Engineer: The target is a flavin reductase family protein from Actinomycetes: MSRLAGGVALVAAHDPDEGAAGEDVGMTATAFLSVSLTPPMVLISVRTGSRMGDLLEGQPLWAVSVLAEGQRQTAGRFAMRNRISDRLLFADLPHERGPRSGAPLVTGALANVECRTASRVEAGDHTLVIGHVLAAHLPSPGARPLIHFKGRYETLG

The starting binder is an antibody Fv: VH: EVQLVESGGGLVQPGGSLKLSCAASGFTFSDKPINWVRQAPGKGLEWVARIITKKNDYDTYYADSVKDRFTISRDDSKNTAYLQMNNLKTEDTAVYYCARRERKPGKSSYYWGQGTLVTVSS VL: QTVVTQEPSLTVSPGGTVTLTCGSSTGAVTEGYYPNWVQQKPGQAPRGLIGSTSLKGSGTPARFSGSLLGGKAALTLSGVQPEDEAEYYCLLIHGALRVFGGGTKLTVL

In silico complex, binder last:
Amino acid sequence: MSRLAGGVALVAAHDPDEGAAGEDVGMTATAFLSVSLTPPMVLISVRTGSRMGDLLEGQPLWAVSVLAEGQRQTAGRFAMRNRISDRLLFADLPHERGPRSGAPLVTGALANVECRTASRVEAGDHTLVIGHVLAAHLPSPGARPLIHFKGRYETLG
Amino acid sequence: EVQLVESGGGLVQPGGSLKLSCAASGFTFSDKPINWVRQAPGKGLEWVARIITKKNDYDTYYADSVKDRFTISRDDSKNTAYLQMNNLKTEDTAVYYCARRERKPGKSSYYWGQGTLVTVSS
Amino acid sequence: QTVVTQEPSLTVSPGGTVTLTCGSSTGAVTEGYYPNWVQQKPGQAPRGLIGSTSLKGSGTPARFSGSLLGGKAALTLSGVQPEDEAEYYCLLIHGALRVFGGGTKLTVL
């Protein structure tokens, strides 16, 4: 799969049970797909038993930020297994609170999509999470996408 | 089966102290935040305190009405949470419940214990 | 200080439908308040029914459903049974806020 070029996204959700006012959880993902236009629906793939996977079992609200080429470091930090806490990562990351999802929306991303879980499908060691799109935003519509290819973050042309 | 069993309630005079326990079974206790909720006689439910997991440094949070008088703690090796109550007041008289949030695929609610009665009276 | 408001009492006939509401003094209740519904019968411990607006707990009967309605959280009971006579509390969680409503006493006549 390292030969399949793909866009890079940050999946984010709010965990209301952690911290004084809740805590944000993030996950770098390349498995982000448009599934339906009417109604508008998207899909993400989440490792079963991961922090995001566990959170999304009981949290129906989440968001996806499609990352721009200048956001390579962000993508790398949220992809690391032994990374610092997500609380600290979001403290350093420009973002806004999604009004529909309560999830952090990355500032400067190509797009932000706020979602509510519609259905779930177990797929081996992953769970596919299909969501209804509640809102979509284009914070940087002219920005160039961040691409993942051959285990590296790249740019278009 | 998830079970939460509170104990340690009783009669105490104003200004006294009491320590409640919440013994847990049927789930991985160390992975779950634990809450204390109380209910004064004839009244509604009031959230009191919560303690987070080891992964988040066992952080604790309190309602303003009990802050600086109550201390929540946990011992993951014994699957037990505790509520140390100091400088008790008559308005602390209540049934004290421990509770945790259910997180299973597509499900959400709270599991509750049976409660333990604390009476603060002179 | 935040006040969470519920109807003090409601009455419904067996087999009927009733909707309980839960409002917040801070403004319209959204999914980001994670509305929870709790049932409590006299002399018994609370029982969780619904969390995160509409997600049922394990063992929650199908006749209970949760939603948002007119800026409030709502619990709808369809086909009410005599054993549904109880007090129902909502819990709203928003930021550091964790506040129960005053409870609705549901009478089934």

Numbering is sequential along each chain, and binder residues are marked heavy or light. What is the site like?

Analyst: The structures and outcomes here are all computed, with no experimental check. The site includes an acidic stretch of the target from Asp15 to Glu23, mostly loop, and a segment running from the helical Glu57 to Leu61. Target Arg97, Arg100 and Arg116 lie on the light chain's side.

Engineer: The first trial pairs heavy K107R with light Y34H. The lysine grazes target Glu57 and Gly58, while the tyrosine rests against target Pro16 and Gln59, hydrogen bonding to the latter. What happens?

Analyst: Computed binding goes down sharply, so the start remains the template, our best design so far. No reliable pose emerges. The smaller, more polar histidine may cover the proline poorly, but the substitutions cannot be judged separately.

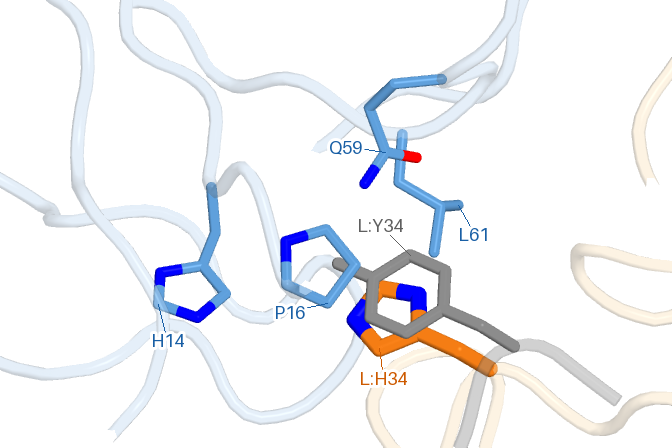
Light Y34H is shown with target His14, Pro16, Gln59 and Leu61, the old side chain in gray, the new in orange and the target in blue. In every panel, a dashed line is a polar contact in that particular model; the discussion ignores those that don't recur across predictions.

Engineer: What about heavy R50S? That CDR-H2 arginine hydrogen bonds to the target backbone at Asp17, Gly19 and Ala20.

Analyst: It ranks far lower. Serine makes no lasting contact, and light Tyr34 loses its bond to target Gln59. Arginine's reach and hydrogen bond donors probably help hold this loop.

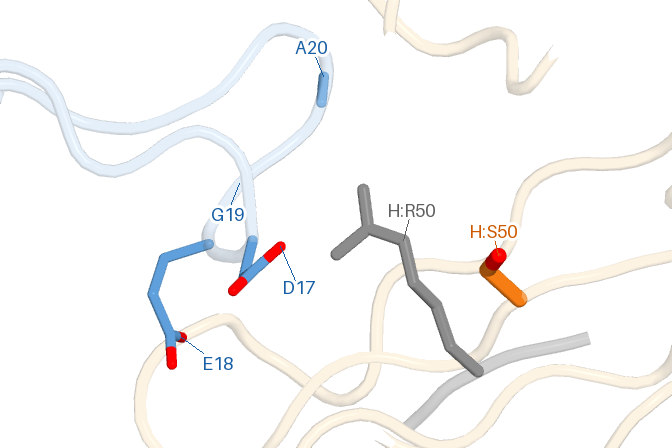
Heavy R50S is shown with target Asp17, Glu18, Gly19 and Ala20.

Engineer: And light Y34I alone, replacing the CDR-L1 ring that lies on target Pro16 and Gln59?

Analyst: It is predicted to bind much more weakly, and its placement is uncertain. Isoleucine is hydrophobic, but a branched chain seemingly cannot replace a flat ring against proline.

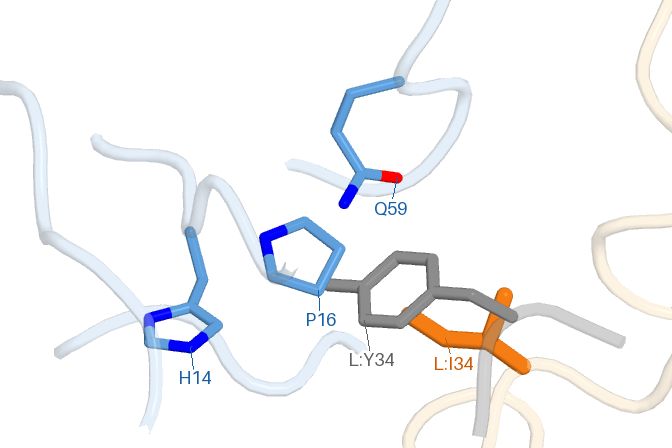
Light Y34I appears beside target His14, Pro16 and Gln59.

Engineer: Heavy K55Y changes a CDR-H2 lysine that sits near another positive charge, target Arg51. How does it fare?

Analyst: It underperforms badly in silico. Tyrosine finds no stable partner, and heavy Asn56 switches its hydrogen bond from target Glu18 to Glu23. Removing a repulsion would ordinarily help, and these contacts do not clearly explain the drop.

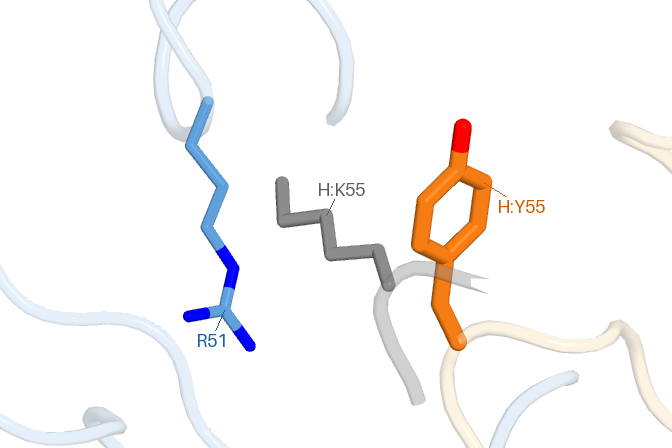
Heavy K55Y is drawn with target Arg51.

Engineer: Light A96D replaces a CDR-L3 alanine that just brushes target Ala20 and Ala21. What follows?

Analyst: Computed binding goes far down, with no dependable pose. A carboxylate may be unwelcome beside alanines in an already acidic loop.

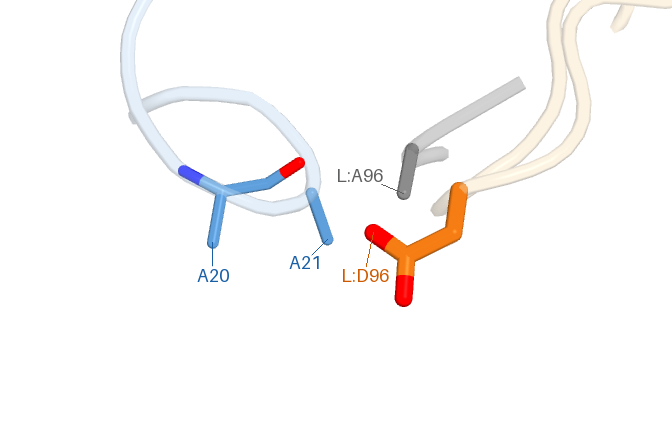
Light A96D is shown near target Ala20 and Ala21.

Engineer: Next come light Y34V and light G95L, changing the ring on target Pro16 and Gln59 and a glycine skimming target Ala20 and Ala21.

Analyst: This is expected to be a much weaker binder. The complex is too uncertain to read. Losing the ring could be enough, as with isoleucine, so the leucine's effect is unknown.

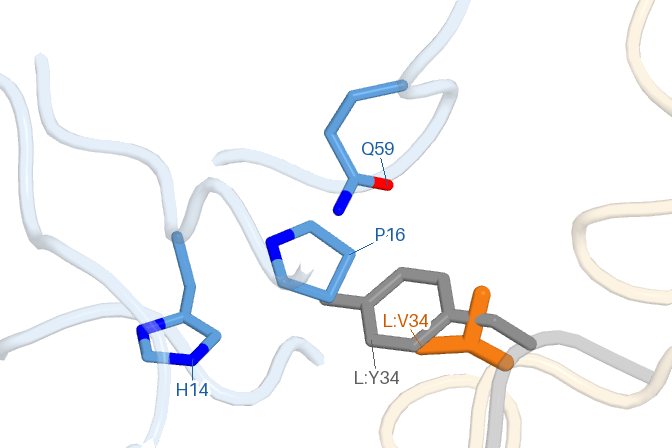
Light Y34V is drawn with target His14, Pro16 and Gln59.

Engineer: How about heavy Y110D with light Y34L? The CDR-H3 tyrosine lightly touches target Asp17, and the light tyrosine still covers target Pro16 and Gln59.

Analyst: The pair ranks far lower and yields no trustworthy pose. Either the missing light chain ring or a new acid near target Asp17 could be responsible.

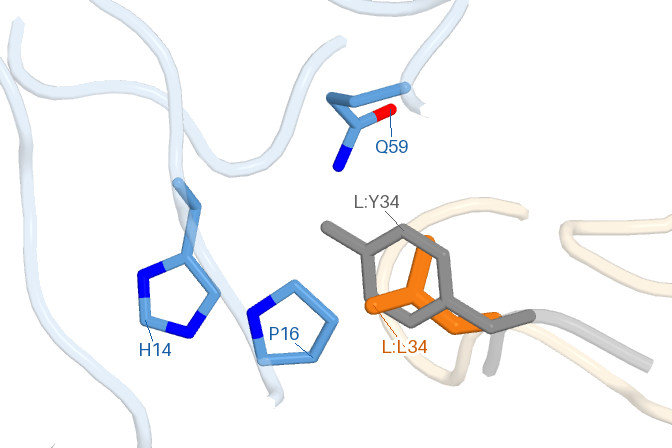
Light Y34L appears with target His14, Pro16 and Gln59.

Engineer: Light S54Y alters a CDR-L2 serine with no consistent target contact. What is the prediction?

Analyst: It is predicted to bind more tightly and becomes the template. The tyrosine lies against target Arg116. Light Glu31 gains packing and a salt bridge with target Arg100, whose backbone now hydrogen bonds to that of light Gly32. Aromatic rings pair well with arginine, so this one plausibly extends the interface and settles the nearby CDR-L1.

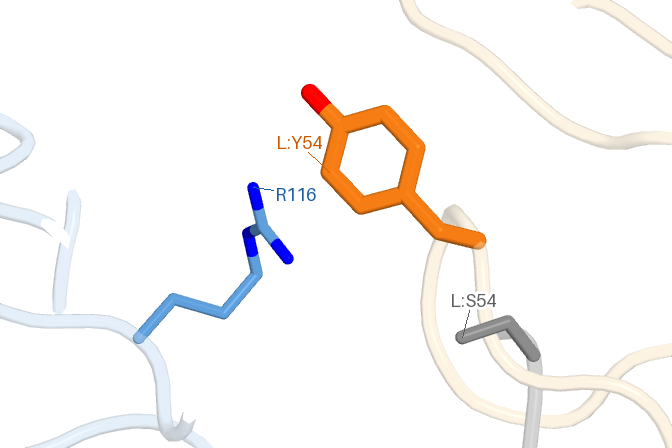
Light S54Y is shown with target Arg116.

Engineer: On that template, take heavy R103K and light E31W. The CDR-H3 arginine forms salt bridges with target Asp15 and Asp17. The glutamate leans on target Leu61 and Arg100, pairing with the latter's charge.

Analyst: Computed binding goes down steeply. Lysine bridges only to target Asp17, and tryptophan meets target Leu61 and Arg116. Some contacts appear elsewhere, but CDR-L1 loses its bonds to target Pro99 and Arg100. Lost charge pairing on either chain may be the cause.

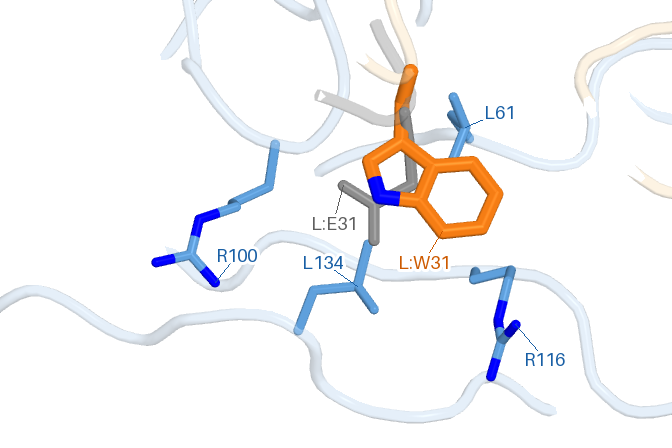
Light E31W is drawn among target Leu61, Arg100, Arg116 and Leu134.

Engineer: What about light G32T with light Y34F? The glycine has that backbone bond to target Arg100. The tyrosine contacts target Pro16, Gln59 and Leu61 and hydrogen bonds to Gln59.

Analyst: The pair outperforms the template in silico, and both are carried forward. Phenylalanine keeps the packing, while threonine only grazes target Leu61 and Pro99 through Gly102. Light Glu31 moves its salt bridge from target Arg100 to Arg116, heavy Arg103 reaches target Leu55, and heavy Gly106 bonds to the backbone of target Glu57. The ring appears to matter more than its hydroxyl, though neither substitution can take the credit alone.

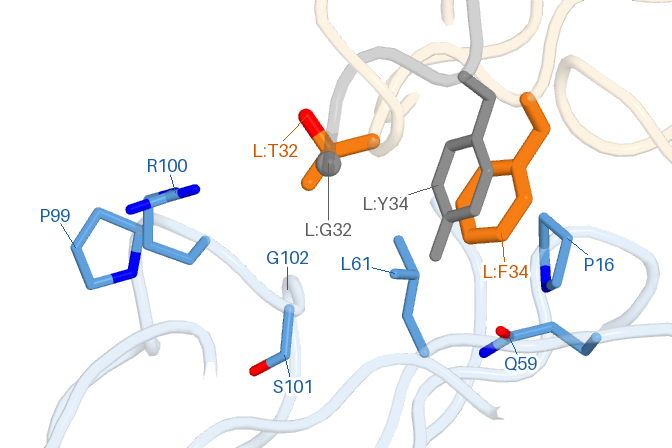
Light Y34F and G32T are shown with target Pro16, Gln59, Leu61 and Pro99 through Gly102.

Engineer: Light I93F enlarges a CDR-L3 residue in faint contact with target Pro16. How does it rank?

Analyst: Lower. The ring does settle on target Pro16, and new polar contacts form elsewhere, although heavy Arg103 leaves target Leu55. The contacts offer no clear explanation.

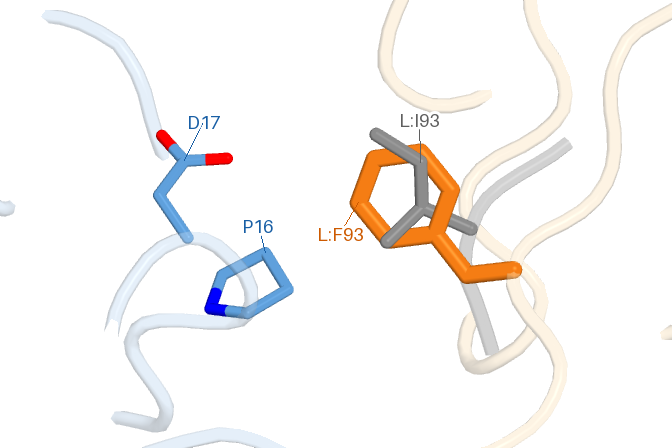
Light I93F appears beside target Pro16 and Asp17.

Engineer: Now heavy R103K with heavy P105L. The arginine bridges to target Asp15 and Asp17 and lies along Leu55 and Glu57. The proline also rests on target Glu57.

Analyst: That is expected to be a weaker binder. Lysine retains the salt bridges without the packing, leucine bonds through its backbone to target Glu57, and light Ser52 loses its bond to target Gly58. Charge alone may not replace arginine's broad end group, though the leucine could contribute.

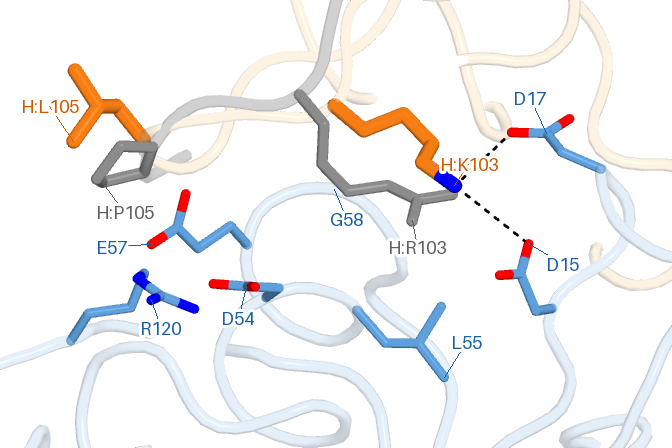
Heavy R103K and P105L are shown with target residues including Asp15, Asp17, Leu55 and Glu57.

Engineer: And heavy I52T with heavy R103L? The CDR-H2 isoleucine sits against target Glu18, and the arginine has the same bridges and packing.

Analyst: It is predicted to bind far more weakly. Threonine only skims target Asp17 through Gly19, and leucine meets target Gly58 but cannot form salt bridges. Contacts gained elsewhere apparently fail to offset the lost charge pairing and packing.

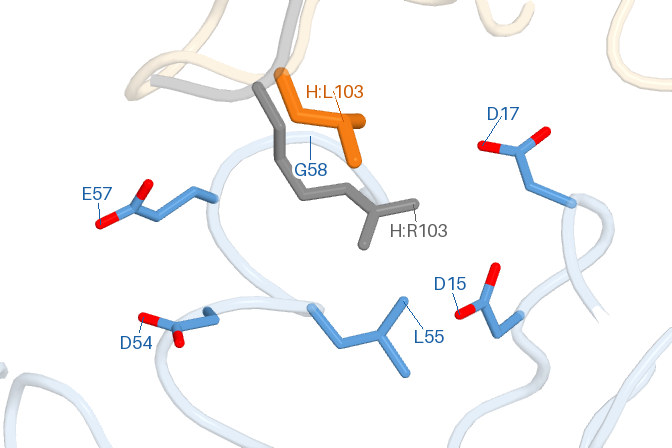
Heavy R103L is drawn with target residues including Asp15, Asp17 and Gly58.

Engineer: Heavy S108H changes a CDR-H3 serine that hardly reaches target Gly58. What does that do?

Analyst: It ranks much lower. Histidine makes similarly faint contact, and heavy Arg103 comes away from target Leu55. Extra bulk might distort CDR-H3, but the contacts say little about so large a drop.

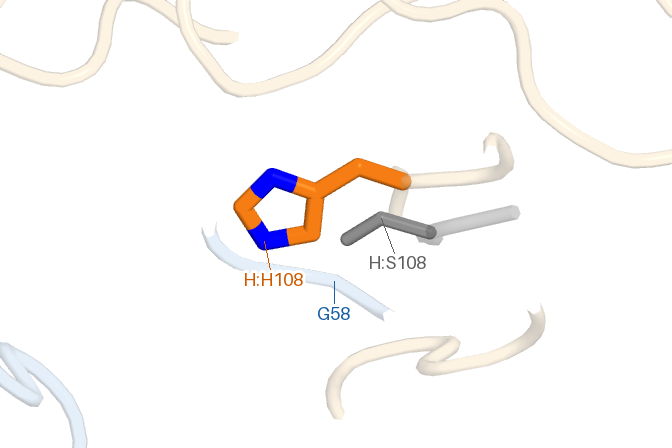
Heavy S108H is shown beside target Gly58.

Engineer: Consider light F34L with light S52Q. The phenylalanine covers target Pro16, Gln59 and Leu61. The CDR-L2 serine touches target Pro60 and bonds to the backbone of Gly58.

Analyst: The pair underperforms by a wide margin in silico. Leucine retains only target Pro16. Glutamine stays on target Pro60 but bonds to Gln59 instead, and packing on target Leu55 and Gly58 is lost elsewhere. This fits a need for the ring, although glutamine may share the blame.

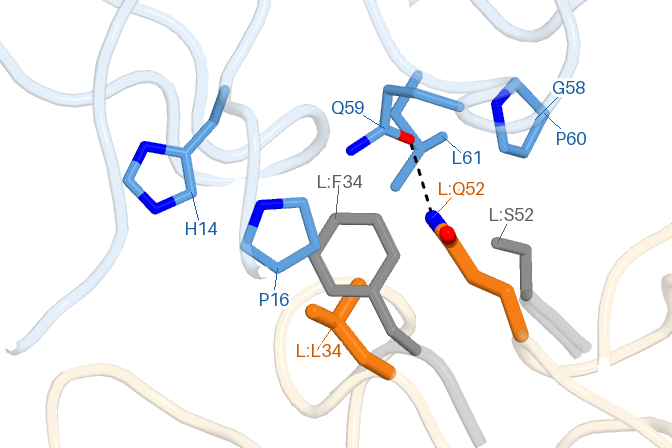
Light S52Q and F34L appear with target His14, Pro16 and Gly58 through Leu61.

Engineer: What of heavy P105R with light G95F? The proline rests on target Glu57, and the CDR-L3 glycine brushes target Ala20, Ala21 and Gly22.

Analyst: Computed binding goes up, making this the template. Phenylalanine nestles against target His14, Ala21 and Arg97. The backbones of heavy Arg105 and heavy Lys107 bond to target Glu57, and heavy Arg103 adds packing on target Gly58, while light Ser52 loses its bond there. The ring may fill unused space, and replacing proline frees a backbone donor, but their shares are unresolved.

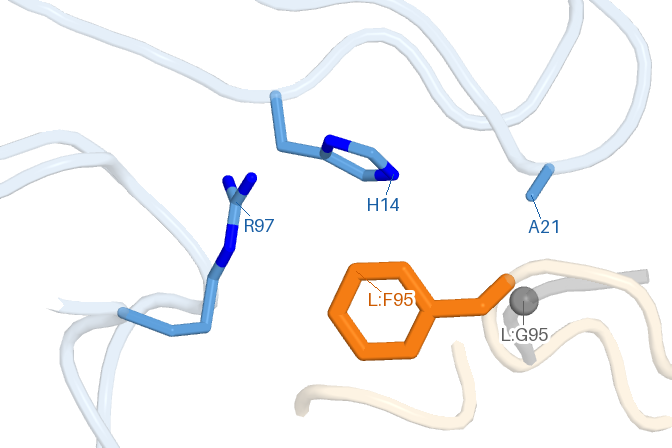
Light G95F is shown with target His14, Ala21 and Arg97.

Engineer: How does heavy R103N do alone? The arginine now bridges to target Asp15 and Asp17 and lies across Leu55, Glu57 and Gly58.

Analyst: It ranks lower, so the template stands. Of those contacts, asparagine keeps only target Gly58. Heavy Pro33 picks up target Asp17 and heavy Asn56 bonds to target Glu23, but a short, neutral side chain probably cannot link the acidic stretch to the helix.

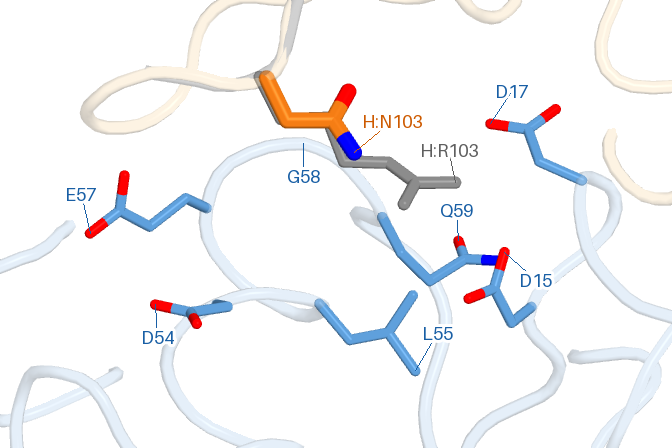
Heavy R103N is drawn with target residues including Asp15, Asp17, Leu55, Glu57 and Gly58.

Engineer: Which design ranks highest overall?

Analyst: The one carrying heavy P105R and light G32T, Y34F, S54Y and G95F. It is expected to be a much stronger binder than the start, with a confidently modelled interface: VH: EVQLVESGGGLVQPGGSLKLSCAASGFTFSDKPINWVRQAPGKGLEWVARIITKKNDYDTYYADSVKDRFTISRDDSKNTAYLQMNNLKTEDTAVYYCARRERKRGKSSYYWGQGTLVTVSS VL: QTVVTQEPSLTVSPGGTVTLTCGSSTGAVTETYFPNWVQQKPGQAPRGLIGSTYLKGSGTPARFSGSLLGGKAALTLSGVQPEDEAEYYCLLIHFALRVFGGGTKLTVL

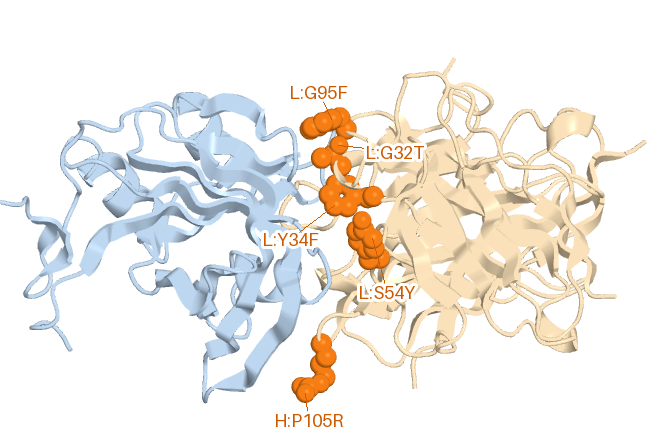
The whole final complex is shown with the target in pale blue, the binder in pale orange and side chains that differ from the start as orange spheres.

Engineer: So what does this target want from a binder?

Analyst: On the heavy chain, the predictions favor arginines facing the acidic stretch: heavy Arg50 for the target's loop backbone, and heavy Arg103 for target Asp15, Asp17 and the adjacent helix. Heavy Arg101, heavy Tyr61 and light Arg98 also hold that loop, though no trial varies them. The CDR-H3 backbone supplies hydrogen bonds to target Glu57.

On the light chain, they favor well-placed aromatic rings: phenylalanine or tyrosine at light 34 against target Pro16 and Gln59, and tyrosine at light 54 against target Arg116. Phenylalanine at light 95, against target His14, Ala21 and Arg97, has support only together with heavy P105R.

They disfavor aliphatic residues at light 34, shorter side chains at heavy 50 or 103, and aspartate at light 96. Rings do not suit every position either: tyrosine at heavy 55, histidine at heavy 108 and phenylalanine at light 93 each lower computed binding.